# Designing an antibody Fv against a MarR family transcriptional regulator

The target is a MarR family transcriptional regulator from Actinomycetes.

Target sequence: MNAHDDGAPRQPFDALAILRDAGHPVDMLTERQRQVFAGLTRPEVELLNSIKSRLDAAADEVEGHDLKLV

Starting Fv, with heavy (H:) and light (L:) chains each numbered sequentially: VH: QVQLVQSGAEVKKPGASVKVSCKASGYSITTTPMNWMRQAPGQGLEWMGWIYLFWLLSTYADKFQGRVTFTLDTSISTAYMELSRLRSDDTAVYYCARPKGSSLPFLQYWGQGTLVTVSS VL: DVVMTQSPLSLPVTLGQPASISCRSSQSLLDSRGKNYLHWYLQKPGQSPQLLIYLASYRASGVPDRFSGSGSGTDFTLKISRVEAEDVGVYYCMQTIQAPFTFGQGTKLEIK

Predicted structure:
Amino acid sequence: MNAHDDGAPRQPFDALAILRDAGHPVDMLTERQRQVFAGLTRPEVELLNSIKSRLDAAADEVEGHDLKLV
Amino acid sequence: QVQLVQSGAEVKKPGASVKVSCKASGYSITTTPMNWMRQAPGQGLEWMGWIYLFWLLSTYADKFQGRVTFTLDTSISTAYMELSRLRSDDTAVYYCARPKGSSLPFLQYWGQGTLVTVSS
Amino acid sequence: DVVMTQSPLSLPVTLGQPASISCRSSQSLLDSRGKNYLHWYLQKPGQSPQLLIYLASYRASGVPDRFSGSGSGTDFTLKISRVEAEDVGVYYCMQTIQAPFTFGQGTKLEIK
């Protein structure tokens, strides 16, 4: 085993926490909507986070640079 | 230096519609939900709902469902709230507001408010 | 819907004295992580609401440390240790544990 194995219990997968940490506004959802997101699998959450990251980066050109459009 | 600047006051007749704009500067309107509230004269605050482009989702409080629509125009960094079939009890100051961070549930930044008066 | 109840609704205070505002919710505002989704706003005369306290007890940026929030679950309190003239306005609590997000009725603080 590697030096990273400290014997601590693994954290349960918490889709809402991971989505929240990635900047998704999960706390503004209804309870029914949160339950849908809470039931997402790890690959689904990772895909959503990847897509959000890529879309946010595509928007940074507008936020990080004041382009004057005539 | 996040700033939300709303359109000016409006006077409408019952049965009409109103569209209030909220221009954002200092951040992208695509990265956080835009919330809408209103406040009738001398009354408290009432949440109307929010819109978030990434999820392509709007949530409306049940009271306004079917009469209110939120839209975004990202090319001019502007959010809109349109309320239809106006009645006199829709007279209020309407506010846009957003959270500080995209995941945070509290509303840090508020527009200056737009008075909509509905009278015959 | 989560009903938010503030007391008192009117709060005359002598300058320099403490003030305390109560907010009660009809349901717990505590999430599974132990965060209370309760926020306090001040609306000064003629202005938009401004955030004072978020998540029950955290002071927003630029808010003086004479403002403090406490409580958990269904009972929350905003305290001002020494009221100043610029503290005049209407104070609102707001819950964001579930939609529709709801506000208390407001507490009007004024200097007597």

All structures and binding outcomes here are computed predictions, not experimental measurements.

## Candidate 1: H:S28R/H:N35Y

Q: After H:S28R/H:N35Y, does the antibody bind the target more or less avidly?

A: Apparently neither; predicted binding looks about the same. In CDR-H1, a small serine becomes a long, positive arginine and an asparagine becomes an aromatic tyrosine. Neither the starting design nor this candidate has a reliable modelled placement on the target, so there are no contacts to compare. The starting design remains the parent sequence.

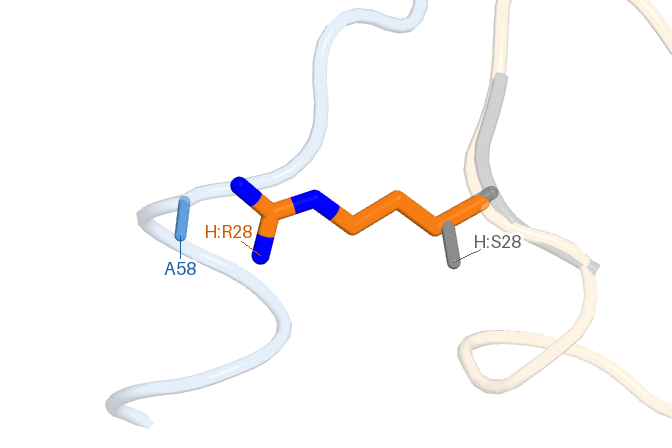
H:S28R is shown with target A58, with the old side chain in gray, the new one in orange and the target in blue. Dashes in these pictures mark polar contacts in a single prediction; the discussion ignores those that don't recur across predictions.

## Candidate 2: H:T30I/H:P105R

Q: Does binding go down after H:T30I/H:P105R?

A: No, it is predicted to stay roughly level. Isoleucine removes a hydroxyl from CDR-H1, while arginine replaces a backbone-constraining proline in CDR-H3. How the antibody would meet the target is still uncertain, and neither change is kept.

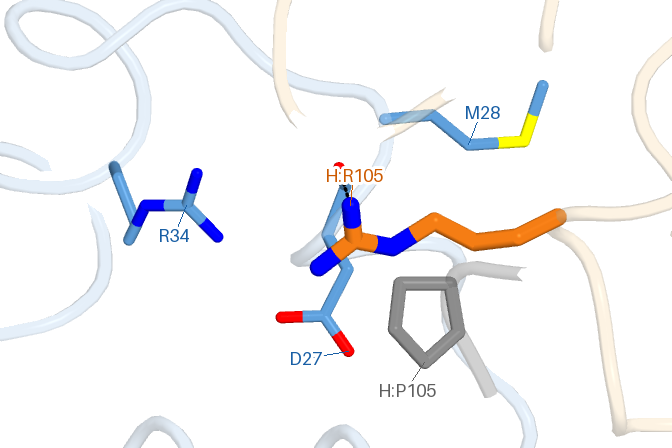
H:P105R is shown with target D27, M28 and R34.

## Candidate 3: H:P33L/H:F54V/H:L57T

Q: Assume H:P33L/H:F54V/H:L57T is introduced. Is binding predicted to drop?

A: No, it is predicted to hold about steady. CDR-H1 trades a proline for leucine, and two hydrophobic residues in CDR-H2 become smaller and beta-branched. No dependable binding arrangement emerges, so the parent sequence stays.

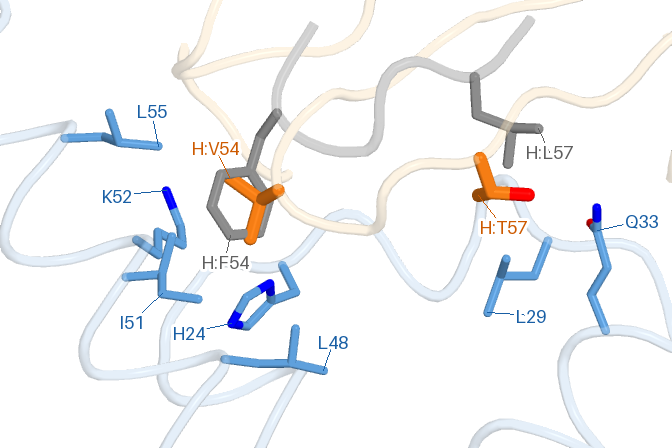
H:F54V/H:L57T is shown with target H24, L29, Q33, L48, I51, K52 and L55.

## Candidate 4: H:S28H/H:S102T

Q: In what direction, if any, would H:S28H/H:S102T move binding?

A: In no clear direction; the prediction stays put. Histidine brings a ring to CDR-H1, and threonine adds a methyl group in CDR-H3 while retaining a hydroxyl. The complex remains too uncertain to interpret, and both changes are set aside.

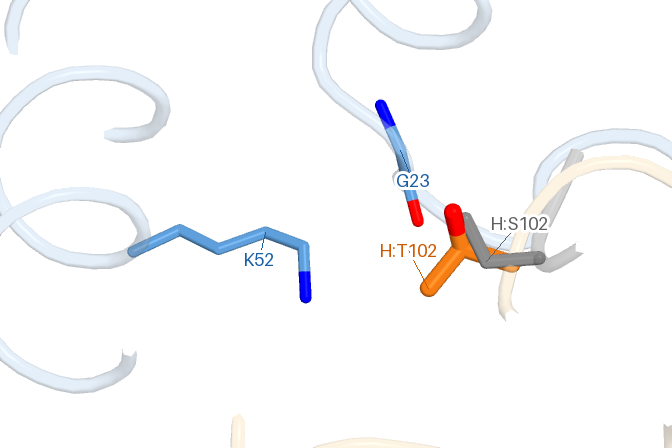
H:S102T is shown with target G23 and K52.

## Candidate 5: H:S102T/L:R33Y

Q: Is H:S102T/L:R33Y an upgrade over the parent sequence?

A: No, it is a sideways move in predicted binding. The same threonine now accompanies a swap of positive charge for an aromatic ring in CDR-L1. The antibody again finds no convincing position on the target, and the parent sequence is unchanged.

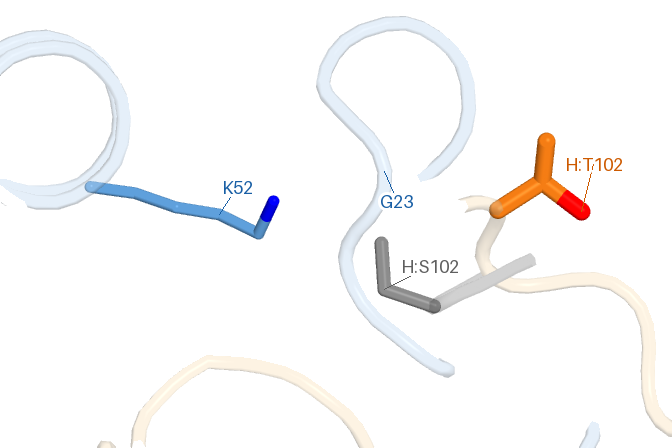
H:S102T appears alongside target G23 and K52.

## Candidate 6: H:F54L/H:W55F

Q: After H:F54L/H:W55F, does the antibody bind more or less avidly?

A: Far more avidly, according to the prediction. Both CDR-H2 side chains shrink but stay hydrophobic, and a well-defined complex appears. H:L54 rests against target H24 and K52. H:F55 lies against target H24 and the nonpolar side chains of target V26, L29 and F37, a natural setting for a phenyl ring.

The smaller pair plausibly fits this surface better, although neither change can be credited separately. Both enter the parent sequence.

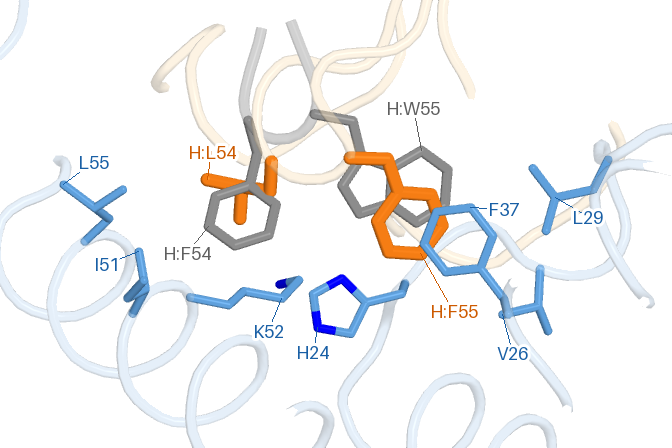
H:F54L/H:W55F is shown with target H24, V26, L29, F37, I51, K52 and L55.

## Candidate 7: H:Y52F/H:S103Y

Q: Does binding fall after H:Y52F/H:S103Y?

A: Yes, predicted binding falls sharply. In the parent sequence, H:Y52 of CDR-H2 hydrogen-bonds to target H24 and lies against target H24 and P25. H:S103 of CDR-H3 sits against target G23, joined by a hydrogen bond between their backbones.

With the changes, the antibody can no longer be placed reliably. Phenylalanine lacks the hydrogen-bonding hydroxyl, and a tyrosine at H:103 may crowd the close approach to this target loop. Either could contribute, and neither is kept.

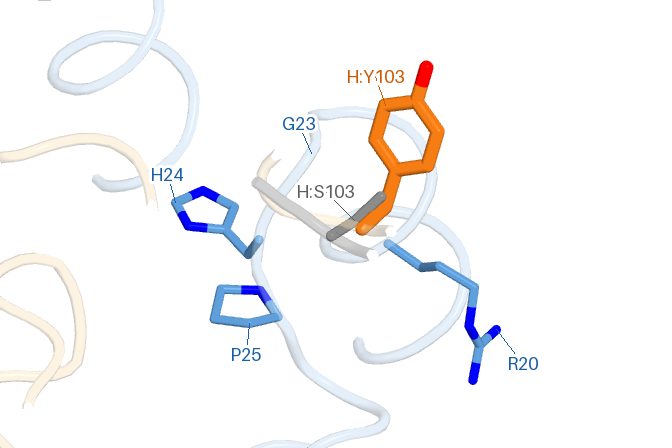
H:S103Y is shown with target R20, G23, H24 and P25.

## Candidate 8: H:T31K/H:F55W

Q: Suppose H:T31K/H:F55W is introduced. Is binding predicted to drop?

A: Yes, it is predicted to drop. H:T31 in CDR-H1 fits against target K52, L55 and D56 on a helix and hydrogen-bonds to that aspartate. The longer lysine reaches target D60 for a salt bridge, but of the old contacts it retains only packing against target D56.

The restored H:W55 covers the same patch as phenylalanine, adding contact with target P25 and a hydrogen bond to target H24. However, the antibody shifts. H:L54 gains target L55 and H:P105 gains target D27, while H:W50 loses target P25 and H:Y52 loses its hold on target H24. The new contacts apparently fail to repay those displaced, so the parent sequence stays.

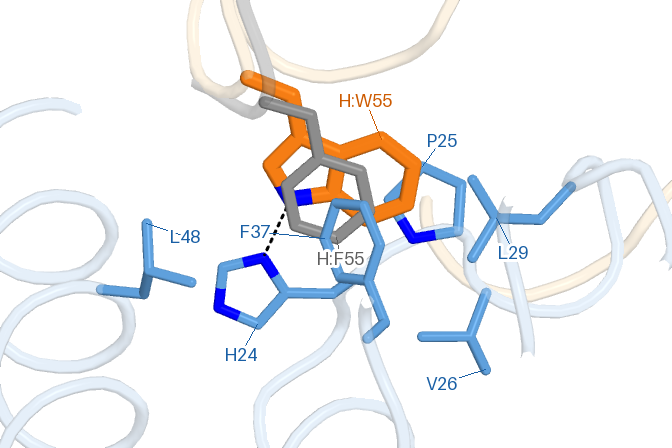
H:F55W is shown with target H24, P25, V26, L29, F37 and L48.

## Candidate 9: H:S28N/H:S103N/H:L104S

Q: Which way, if any, would H:S28N/H:S103N/H:L104S move binding?

A: Upward, by a large predicted margin. H:N103 preserves serine's packing and backbone hydrogen bond with target G23, and its amide also reaches the backbone of target R20 for a hydrogen bond. H:N28 contacts target A59 as serine does, and H:104 only grazes target M28 as either leucine or serine. Elsewhere, H:F55 gains target L48 and H:L54 loses target H24.

The added hydrogen bond is an attractive explanation, but removing a little-used hydrophobic side chain could also help. All three changes are carried forward.

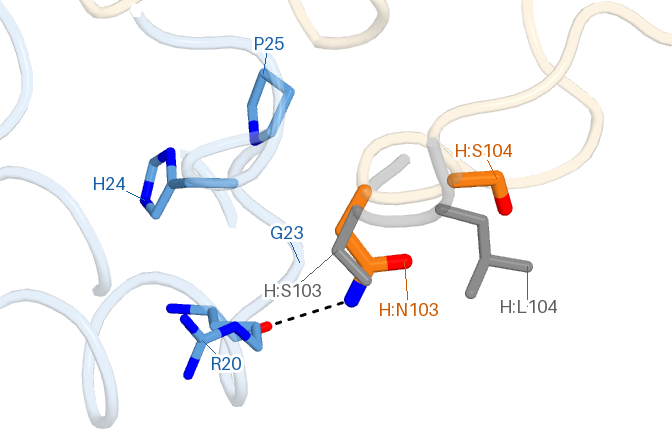
H:S103N/H:L104S is shown with target R20, G23, H24 and P25.

## Candidate 10: L:N36Y/L:Y37F/L:A99P

Q: Is L:N36Y/L:Y37F/L:A99P an upgrade over the parent sequence?

A: Yes, it is a predicted upgrade. In CDR-L3, L:A99 only brushes target T30, whereas proline settles against target L29 and T30. In CDR-L1, L:36 makes no lasting target contact before or after, and the ring at L:37 meets target D27 with or without its hydroxyl.

Proline may help by filling space and stiffening its loop, though its effect is not isolated. All three changes join the parent sequence.

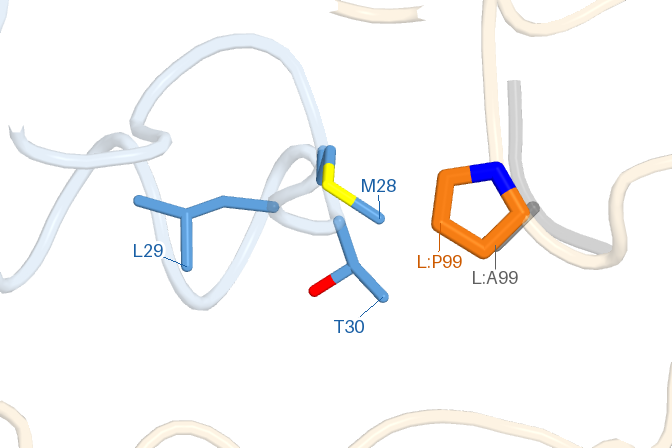
L:A99P is shown with target M28, L29 and T30.

## Candidate 11: H:Y52F/H:L54I

Q: After H:Y52F/H:L54I, is the target bound more or less avidly?

A: Less avidly, the prediction suggests. H:F52 keeps contact with target P25 but loses tyrosine's hydrogen bond and packing with target H24. H:L54, which in the current parent sequence again touches target H24 as well as K52, becomes an isoleucine facing target I51, K52 and L55. H:F55 picks up target P25, and H:T31 loses target K52.

Both changed residues thus let go of target H24, which may explain the decline. The parent sequence is retained.

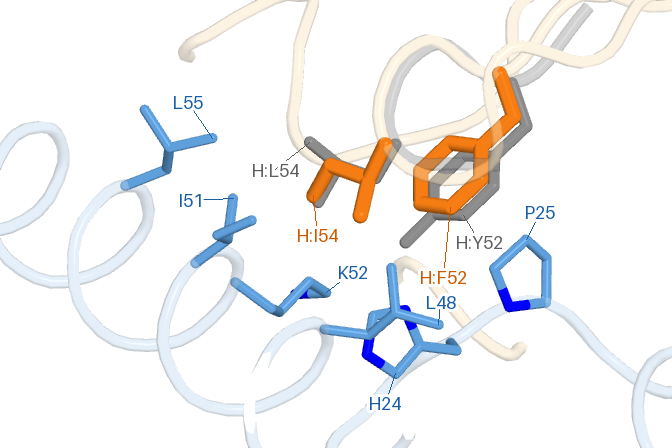
H:Y52F/H:L54I is shown with target H24, P25, L48, I51, K52 and L55.

## Candidate 12: H:N35S/H:Y52A/L:F37L

Q: Does binding weaken after H:N35S/H:Y52A/L:F37L?

A: Yes, it is predicted to weaken greatly. Alanine at H:52 gives up target H24 and scarcely reaches target P25. Leucine at L:37 fails to maintain the ring's contact with target D27. H:35 stays at the fringe of target M28, and H:F55 gains target P25.

Removing aromatic rings from both chains probably leaves gaps that the smaller side chains cannot fill. None of the changes is kept.

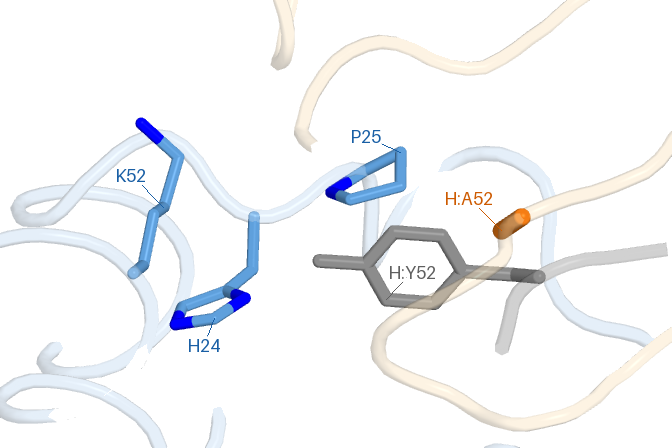
H:Y52A is shown with target H24, P25 and K52.

## Candidate 13: H:G26R/H:Y52F/L:F101I

Q: Assume H:G26R/H:Y52F/L:F101I is introduced. Is binding predicted to drop?

A: Yes, it is predicted to drop steeply. H:F52 again holds target P25 and loses target H24. L:101 contacts target M28 as either phenylalanine or isoleucine, and H:26 has no persistent target contact as glycine or arginine. The antibody shifts, and H:N28 gains a hydrogen bond to target D56.

Losing target H24 probably contributes, but the contacts do not explain why the fall exceeds that of candidate 11. The parent sequence stands.

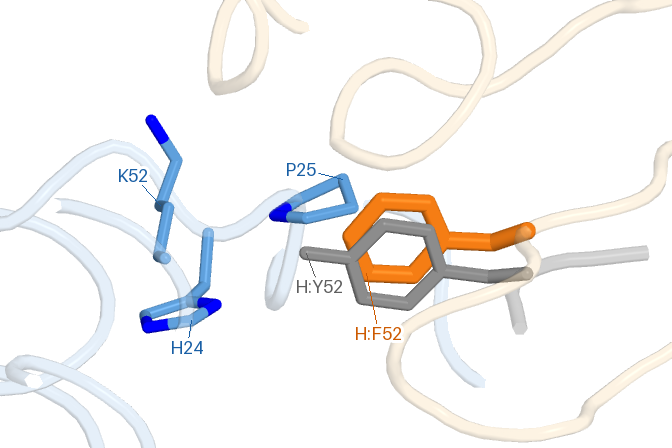
H:Y52F is shown with target H24, P25 and K52.

## Candidate 14: H:Y52N/H:L54E

Q: In what direction, if any, would H:Y52N/H:L54E move binding?

A: Far downward, in the prediction. The parent sequence holds target H24 and P25 with H:Y52, and target H24 and K52 with H:L54, but this candidate yields no trustworthy complex.

Asparagine can form hydrogen bonds but lacks tyrosine's reach and broad ring. Glutamate might seem a partner for target K52, yet it puts a charge where leucine supplies nonpolar packing. Either mismatch could be responsible, and both changes are discarded.

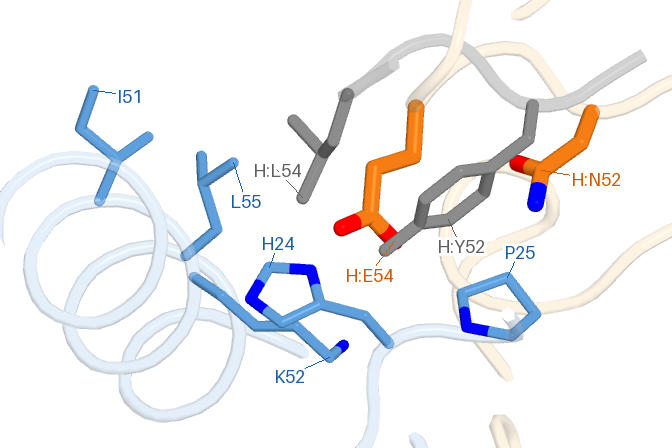
H:Y52N/H:L54E is shown with target H24, P25, I51, K52 and L55.

## Candidate 15: H:L54F/H:S102D

Q: Is H:L54F/H:S102D an upgrade over the parent sequence?

A: No, it is a predicted downgrade. H:F54 keeps leucine's contacts with target H24 and K52 and spreads onto target L48, I51 and L55. However, H:S102 hydrogen-bonds to target K52 and the backbone of target G23, while aspartate merely skims that glycine and forms no salt bridge with the lysine. Packing is also lost between H:T31 and target D56, H:F55 and target V26, and H:L57 and target Q33.

These losses seem to outweigh the larger ring's added coverage, though the two changes cannot be judged separately. Neither is kept.

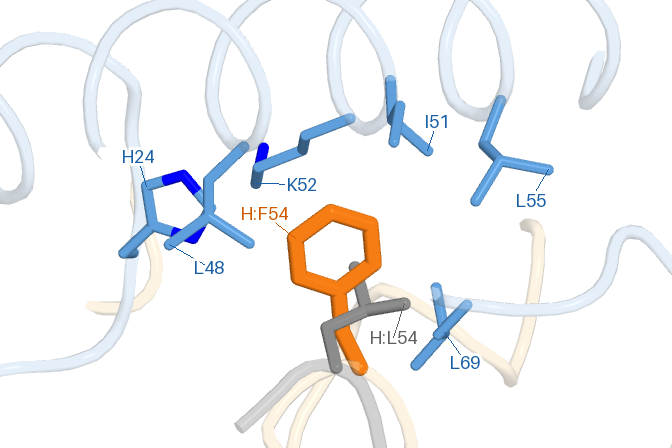
H:L54F is shown with target H24, L48, I51, K52, L55 and L69.

## The final design

Candidate 10 is the best design overall, with far better predicted binding than the start and a confidently modelled interface. It carries H:S28N/H:F54L/H:W55F/H:S103N/H:L104S and L:N36Y/L:Y37F/L:A99P.

Final sequence: VH: QVQLVQSGAEVKKPGASVKVSCKASGYNITTTPMNWMRQAPGQGLEWMGWIYLLFLLSTYADKFQGRVTFTLDTSISTAYMELSRLRSDDTAVYYCARPKGSNSPFLQYWGQGTLVTVSS VL: DVVMTQSPLSLPVTLGQPASISCRSSQSLLDSRGKYFLHWYLQKPGQSPQLLIYLASYRASGVPDRFSGSGSGTDFTLKISRVEAEDVGVYYCMQTIQPPFTFGQGTKLEIK

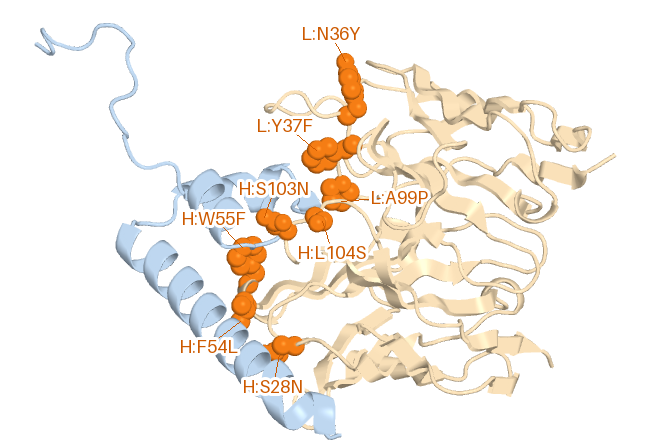
The whole final complex is shown with the target in pale blue, the antibody in pale orange and the side chains that differ from the start as orange spheres.

## What this target wants from a binder

The predictions favor a hydrophobic CDR-H2 gathered around target H24 and P25. Tyrosine at H:52 offers both a ring and a hydroxyl, and every candidate replacing it fares worse, although always alongside other changes. Leucine at H:54 and phenylalanine at H:55 are the favored pair, with the phenyl ring against target V26, L29, F37 and L48. H:P33 and H:W50 cover target P25 and M28.

Around this core, the predictions favor short, neutral hydrogen-bonding side chains. H:S102 engages target G23 and K52, H:N103 the backbone of target R20 and G23, H:T31 target D56, and H:T59 target Q33.

On the light chain, the favored design uses rings: L:F37 against target D27, L:F101 against target M28, and L:P99 against target L29 and T30. L:R33 adds a salt bridge to target D27, though it lies near the like charge of target R20.

The predictions disfavor combinations that strip the ring or hydroxyl from H:52, remove the light-chain aromatic contacts, put charge at H:31, H:54 or H:102, or place larger aromatics at H:54, H:55 or H:103. Added contacts are not expected to pay when they cost the existing hydrogen bonds to target G23 and H24.